# Replacements in a nanobody against a bacterial response regulatory domain

The target is a bacterial response regulatory domain-containing protein: MKASKNILIVDDDVDFVEATKLVLEKSGYHVETCMSAQACLEKMKAKVPDLIIMDVMMETDHSGFDLCREIRRNQDTKEIPILMLTAVDEKYRMNFGTAAGDESWLPVDCYIDKPVEAKVLLERINKLLG

The starting nanobody, numbered sequentially along its chain: QVQLVESGGGSVQAGGSLRLSCAASGTTSSLNVAGWFRQAPGKEREGVAALNIGFGATYYADSVKGRFTVSLDNAKNTVYLQMNSLKPEDTALYYCAASDLVGPGPFAPSTYEYWGQGTQVTVSA

The two are predicted to dock like this:
Amino acid sequence: MKASKNILIVDDDVDFVEATKLVLEKSGYHVETCMSAQACLEKMKAKVPDLIIMDVMMETDHSGFDLCREIRRNQDTKEIPILMLTAVDEKYRMNFGTAAGDESWLPVDCYIDKPVEAKVLLERINKLLG
Amino acid sequence: QVQLVESGGGSVQAGGSLRLSCAASGTTSSLNVAGWFRQAPGKEREGVAALNIGFGATYYADSVKGRFTVSLDNAKNTVYLQMNSLKPEDTALYYCAASDLVGPGPFAPSTYEYWGQGTQVTVSA
């Protein structure tokens, strides 16, 4: 029996967020959204999600990598699967080691390049939620 | 779903070079990471080099830094390991590995879902 899973989308692109929310809700997920790192942290205090979809760059805050590291530092949230969304141009312009904070491994569980197809996104979410 | 086939192994004298290839087929667009491992007789399999496919970051074991280079040809779905300044200690069966997920680290075997059959590299003194 499939339990209802709660997904948190962290992305400041309103159109992407709304389209993605509809796709996930049609597949049976409960979805919440936030547009900034601070809003994300506040929502997680109230309700810990089962998975986070995280945009690499948010216009109003530090990079999504910084938020992912903060999530990994908190005992209550450090094990939550994080799926990161990337833009090809941002990926190539950003020094990967510098963006990740050092030469260490990534603070996320998987990533997908934008634009993302709904089928690919759902397959990765299913794999992460196991 | 993903099959990995290594090639390019062989025998070479110390100081020589070899380039290993790992051709991936199947649903390869989902891969996040690829890596190279090696295993000498009687020893544990160890990570040698790894590549984050989407971001292009590369990782190397200390024993091979400066001598080995990992790279990717997206058009051919092929990962390469260029091995220069080879030493007898590099003699091993070399495995290509890949995964849809990032996993715990570049040199942890548990990171990788898919494995090739291996290609032998022998370096004589």

Every structure and effect described here is a model's prediction, and none has been tested by experiment.

1. Our first mutant is S30E/G54Q/Y59W, and per the model, binding moves downward relative to its parent, the starting nanobody. In the parent, the backbone of S30 in CDR1 hydrogen-bonds to target R124. In CDR2, the G54 backbone bonds to target K91 and Y111, while Y59 rests against target W105. All three replacements add bulk, which may crowd the interface, but the model cannot place this mutant reliably, so we cannot say which matters.

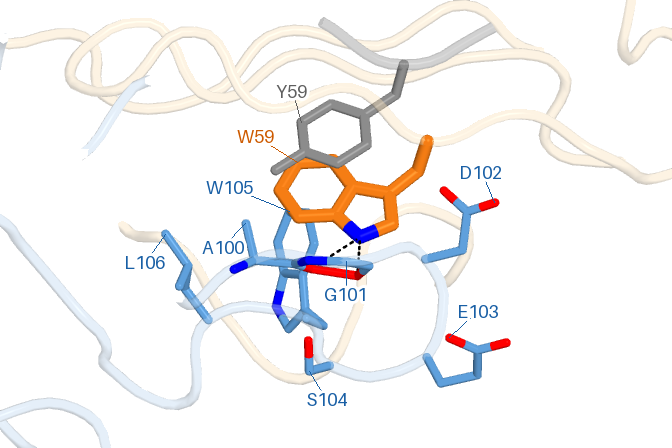
Y59W near target E103, S104 and W105, with the old side chain in gray, the new one in orange and target residues in blue. Only one of the repeated predictions is pictured each time, with dashes for its possible hydrogen bonds; some don't hold up in repeat predictions, and the text doesn't count them.

2. The N32W/A57Q/Y59F mutant is predicted to bind less avidly than the parent. N32, in CDR1, lies against target C110 and Y111 and exchanges hydrogen bonds with Y111. A57, in CDR2, touches target F96. Tryptophan cannot copy the asparagine's amide, glutamine brings a polar group toward an aromatic ring, and phenylalanine drops the Y59 hydroxyl. Any of these could hurt, and again there is no trustworthy complex to inspect.

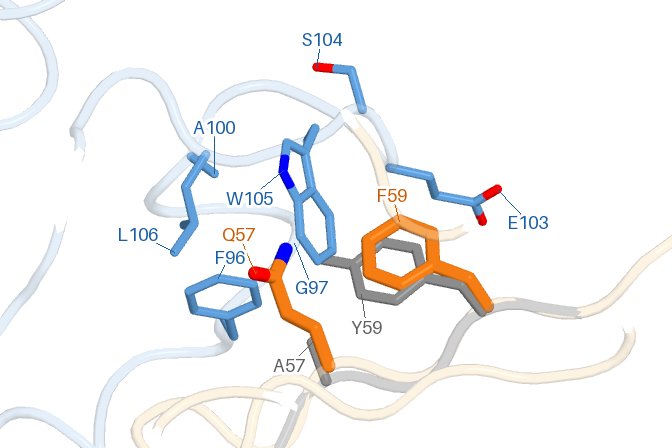
Y59F and A57Q, laid onto the parent's pose, near target F96, S104 and W105.

3. Per the model, F55Y/G103K/E113S probably lowers affinity. The parent's F55, in CDR2, nestles among target F65, T86, K91, L106 and Y111, largely nonpolar company that may not welcome a hydroxyl. In CDR3, the G103 backbone hydrogen-bonds to target W105, and E113 forms a salt bridge with target K127 that serine cannot make. The mutant's placement is too uncertain to separate these costs.

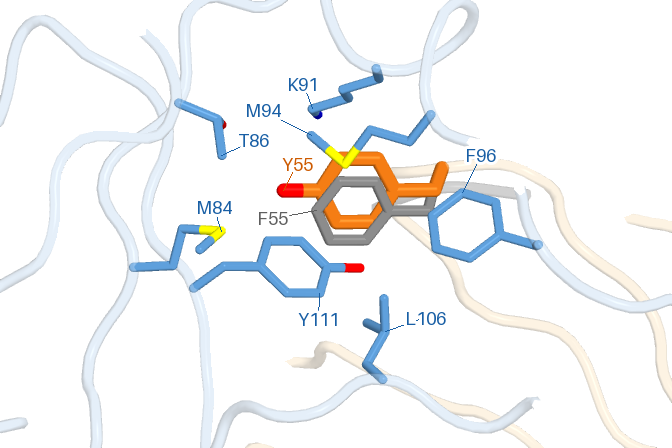
F55Y among target M84, T86, K91, F96, L106 and Y111.

4. The N52I/D100T mutant gains a great deal of predicted affinity. N52, in CDR2, touches target L106 and hydrogen-bonds to Y111. Isoleucine gives up that bond but contacts both residues and also reaches target F96 and W105, a greasy setting that plausibly suits it. In CDR3, D100's salt bridge to target K127 becomes a hydrogen bond from threonine, whose backbone also bonds to target R124. A few contacts go, including G54's bond to target Y111. We cannot divide the credit, and both replacements pass into the new parent.

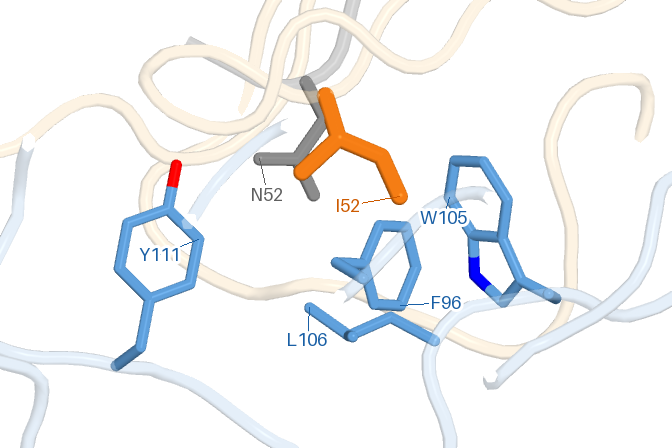
N52I beside target F96, W105, L106 and Y111.

5. If we make G54R/Y59N, the parent is predicted to remain the better binder. G54 now only grazes target Y111. Arginine lies against it, regains the backbone bond, and adds a hydrogen bond to the backbone of target A87 and a salt bridge to target D113. Meanwhile, Y59 has been resting on target S104 and W105 and bonding to the S104 backbone, and the shorter asparagine hardly reaches them. Binder I53 also loses its bond to target Y111. These losses may outweigh what arginine brings.

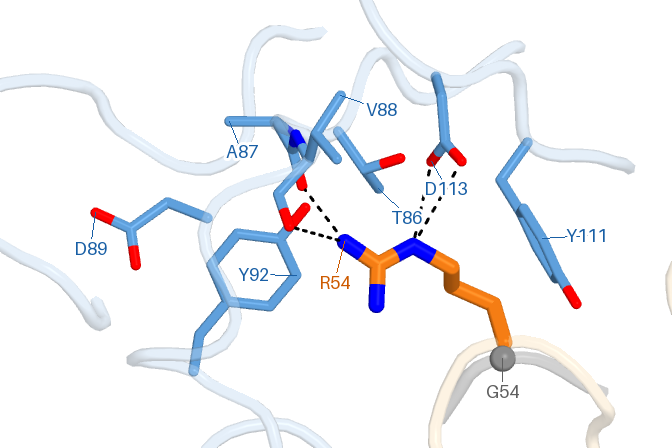
G54R near target A87, Y111 and D113.

6. With N32Q/P109L, the modelled interaction is reinforced. Glutamine keeps the amide on a longer arm and does what asparagine does, lying against target C110 and Y111 and keeping the hydrogen bonds with Y111. Binder position 109, in CDR3, has no lasting contact with the target as either proline or leucine. The contacts therefore do not explain the gain. This mutant becomes the parent.

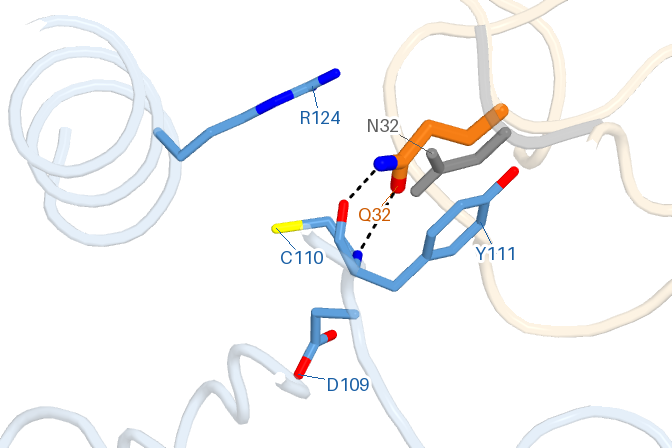
N32Q beside target C110, Y111 and R124.

7. After G56P/G103A, predicted binding moves downward relative to the parent. Proline gives position 56 in CDR2 a new contact with target R93, and the G54 backbone bonds to R93 too. Alanine at binder position 103 touches target D109, but glycine's backbone bond to target W105 disappears, as does Q32's backbone bond to target Y111. Glycine can adopt backbone angles that other residues find costly, so either loop may be missing that freedom.

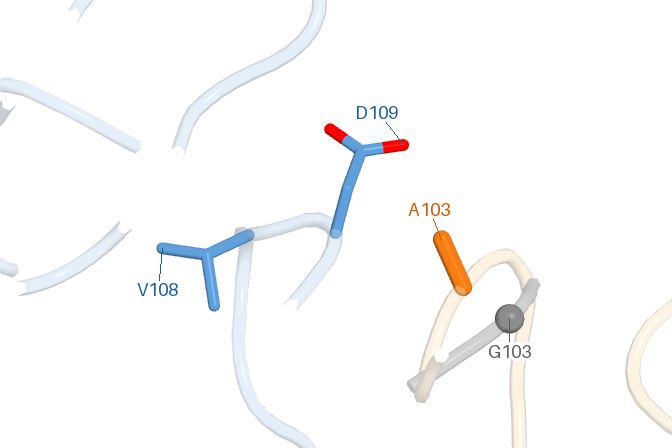
G103A near target V108 and D109.

8. The G56R/A108L/S110R mutant is predicted to bind more avidly than the parent. Yet none of these positions, one in CDR2 and two in CDR3, holds a steady contact with the target before or after. Nearby, a backbone hydrogen bond to target Y111 passes from binder I53 to G54. An indirect effect on loop shape or overall charge is possible, but the contacts offer no clear explanation. We carry all three replacements into the new parent.

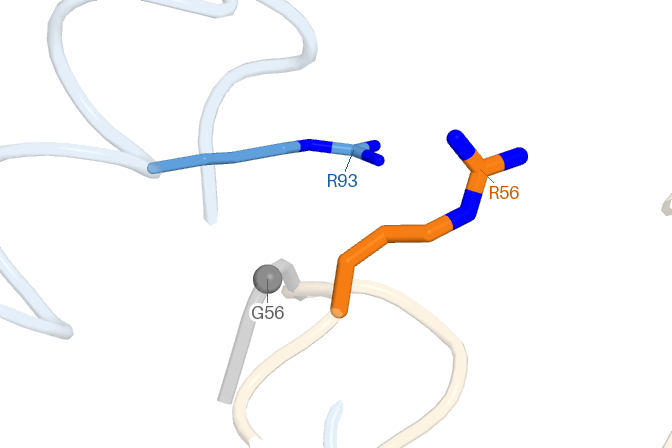
G56R with target R93.

9. Per the model, Y59F/G103E probably lowers affinity sharply. Phenylalanine stays against target W105 and reaches F96, but without the hydroxyl it loses the bond to the backbone of target S104. The new glutamate forms a salt bridge with target R72 and bonds to the backbone of target V108, in place of glycine's bond to target W105. The whole binder shifts, and Q32 and I52 each lose a contact with target Y111. The new polar contacts seem to come at the expense of the original fit.

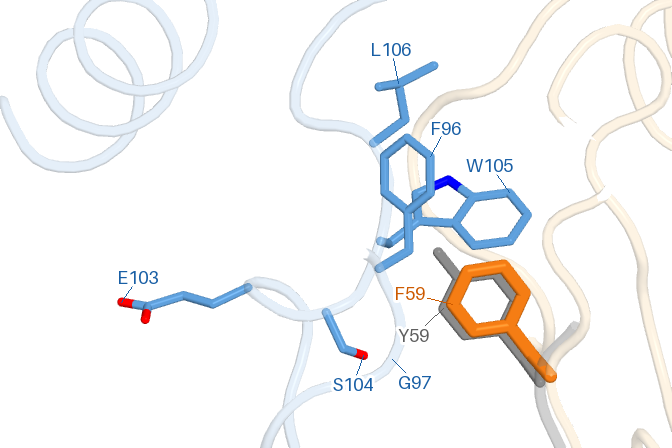
Y59F near target F96, S104 and W105.

10. The G103L/P106N mutant loses much of its predicted affinity. Like alanine before it, leucine at binder position 103 touches target D109 and forfeits the backbone bond to target W105. P106, also in CDR3, leans on W105, and asparagine still does, though with a polar group and without proline's stiff ring. Binder V102 loses touch with target V108, and Q32 loses its backbone bond to target Y111. Together, these changes suggest that CDR3 sits less well.

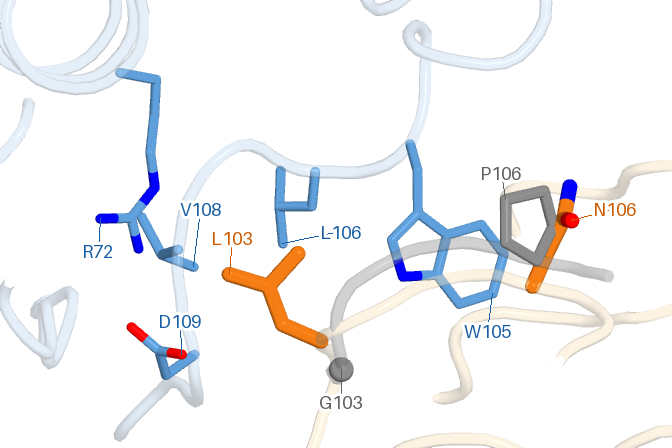
G103L and P106N near target W105, V108 and D109.

11. If we make Q32Y/V33Y, the parent is expected to be by far the better binder. In the parent, Q32 fits against target C110, Y111 and R124, while its CDR1 neighbour V33 touches target W105. Two adjacent aromatic rings may be more than this space can hold, which would agree with the mutant carrying N32W. That remains a guess, because the model finds no dependable binding arrangement.

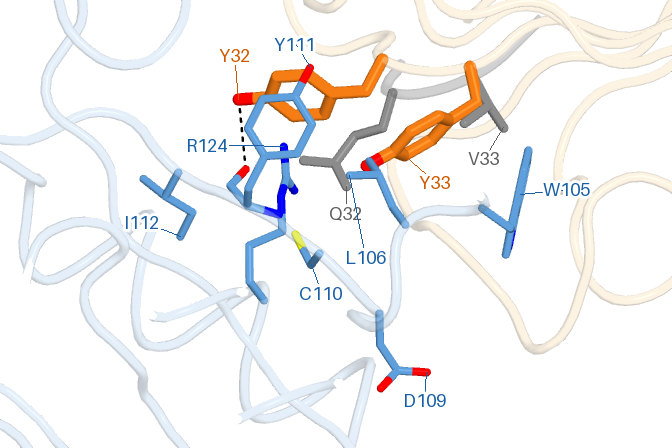
Q32Y and V33Y near target W105, C110, Y111 and R124.

12. With I52L/G105S/P106L, the modelled interaction is badly undermined. Leucine at position 52 is as greasy as isoleucine but branches farther out, and it keeps target W105 and L106 while losing Y111. In the binder's CDR3, position 105 only brushes target W105 as glycine or serine, and leucine retains proline's contact with that ring. V102 again loses target V108. The cause could be the altered shape at 52, the loss of a glycine and a proline that may shape CDR3, or both.

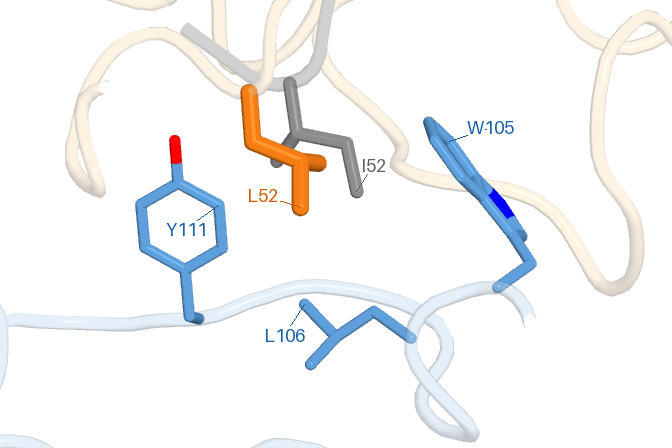
I52L beside target W105, L106 and Y111.

13. After V33M/T100Q, predicted binding moves steeply downward. Locally, little looks amiss. Methionine touches target W105 as valine does, and glutamine keeps threonine's bonds to target R124 and K127 while also lying along K127. Elsewhere, though, Q32 loses its backbone bond to target Y111, I52 comes away from Y111, and V102 from target V108. Perhaps longer side chains in place of compact, branched ones unsettle their neighbours.

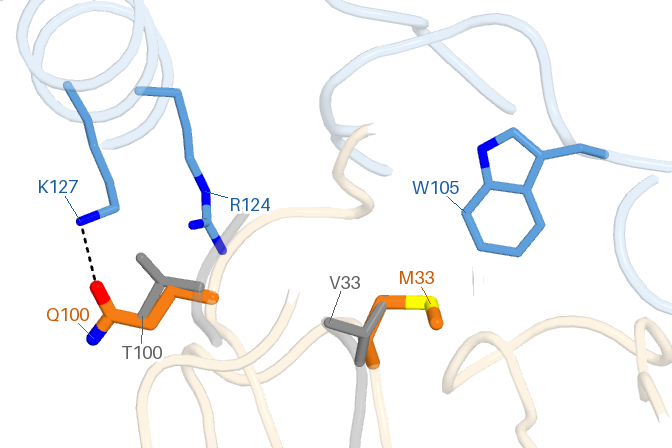
T100Q and V33M with target W105, R124 and K127.

14. The G103W/G105D mutant is expected to bind far less avidly than the parent. Both CDR3 glycines lie by target W105, the first bonding to it and the second only skimming it. Tryptophan adds great bulk where even alanine loses that bond, and aspartate brings a negative charge toward an acidic stretch of the target. Either may be disruptive, but the model cannot settle on a complex that would tell us.

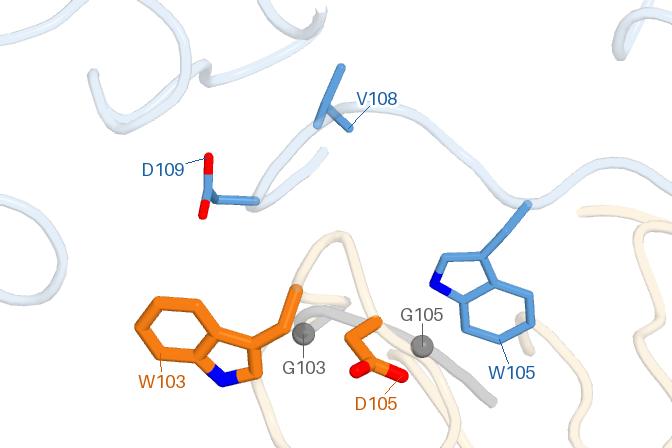
G103W and G105D near target W105, V108 and D109.

15. Per the model, I53Q/P106V probably lowers affinity a great deal. I53, in CDR2, scarcely meets target Y111, whereas with glutamine its backbone bonds to that residue. In exchange, Q32 and G54 lose their backbone bonds to Y111, and I52 loses contact with it. Valine still touches target W105, as proline does. The looser hold on Y111 may account for the drop, though we cannot assign it to one replacement.

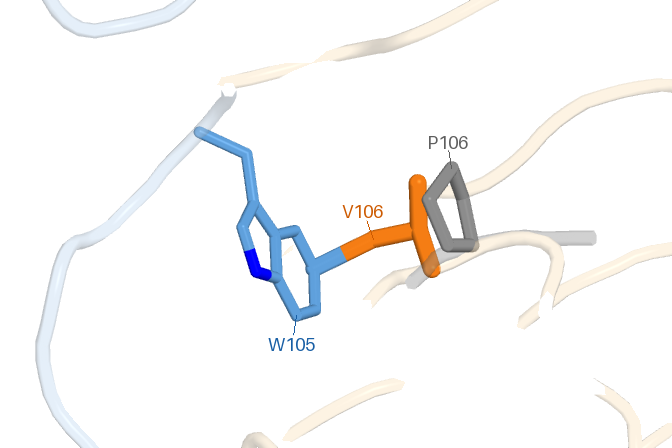
P106V beside target W105.

16. The S30Q/P106V mutant also suffers a large loss of predicted affinity. Glutamine keeps serine's bond to target R124, which comes from the backbone, and valine again touches target W105. The binder even adds contacts with target K91, F96 and C110, so the contacts do not explain the result. Every mutant that replaces P106 fares much worse, which hints that proline's rigidity matters, although it is never replaced alone.

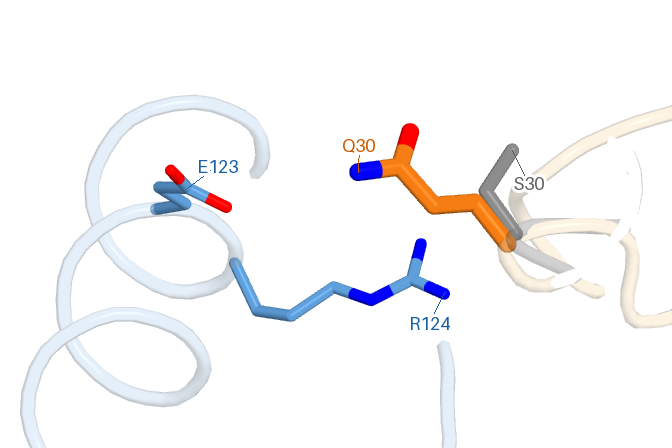
S30Q near target E123 and R124.

17. If we make Q32M/P104D, the parent is predicted to bind far better than the mutant. Methionine preserves glutamine's contacts with target C110, Y111 and R124, and its backbone still bonds to Y111. Lacking an amide, however, it loses the side-chain bond to the Y111 backbone. In CDR3, position 104 only grazes target W105 as either proline or aspartate, while V102 loses target V108. The missing amide and a less constrained CDR3 are both plausible causes.

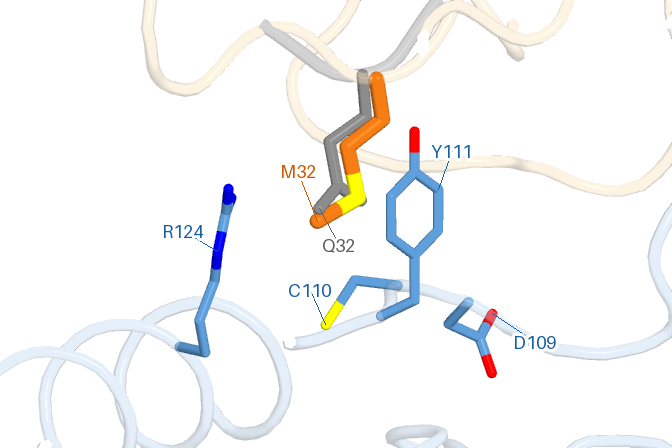
Q32M beside target C110, Y111 and R124.

The best design overall is mutant 8, which carries N32Q/N52I/G56R/D100T/A108L/P109L/S110R. Its interface is modelled with confidence, and it is predicted to bind far better than the starting nanobody: QVQLVESGGGSVQAGGSLRLSCAASGTTSSLQVAGWFRQAPGKEREGVAALIIGFRATYYADSVKGRFTVSLDNAKNTVYLQMNSLKPEDTALYYCAASTLVGPGPFLLRTYEYWGQGTQVTVSA

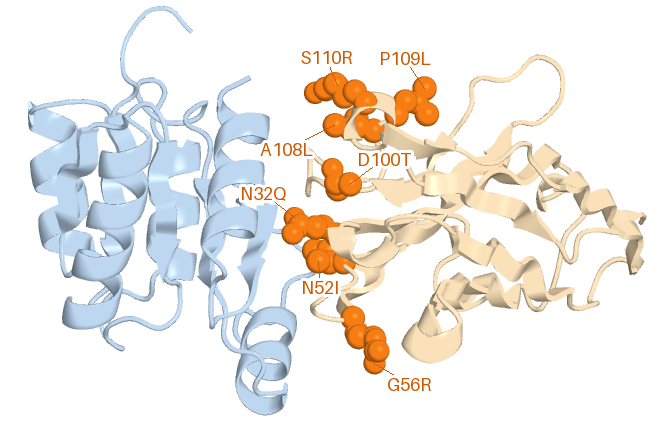
The whole final complex, with the target in pale blue, the binder in pale orange and the side chains that differ from the start as orange spheres.

So what does this target want? Replacements always come in groups here, so the preferences at single positions are inferences. The predictions favor a close, mostly nonpolar fit around target W105, L106 and Y111. On the binder, that means isoleucine at 52, compact valines at 33 and 102, and phenylalanine at 55, which reaches target M84, T86, R93 and F96. V102 also pairs backbone to backbone with target D109.

Around that core, the predictions favor well-placed polar groups. These are a glutamine amide at 32 for the backbone of target Y111, tyrosine at 59 for the backbone of target S104, and threonine at 100 with glutamate at 113 for target K127. The backbones of binder S30 and T100 hold target R124. The favored designs also keep glycine at 54 and the glycines and prolines from 103 to 106, above all G103 with its bond to target W105.

The predictions argue against aromatic bulk at 32 and 33, any side chain tried at 103, and giving up Y59 or P106. They also argue against judging a mutant by its new contacts alone, since an added salt bridge can accompany weaker predicted binding when the hold on target W105 or Y111 slips.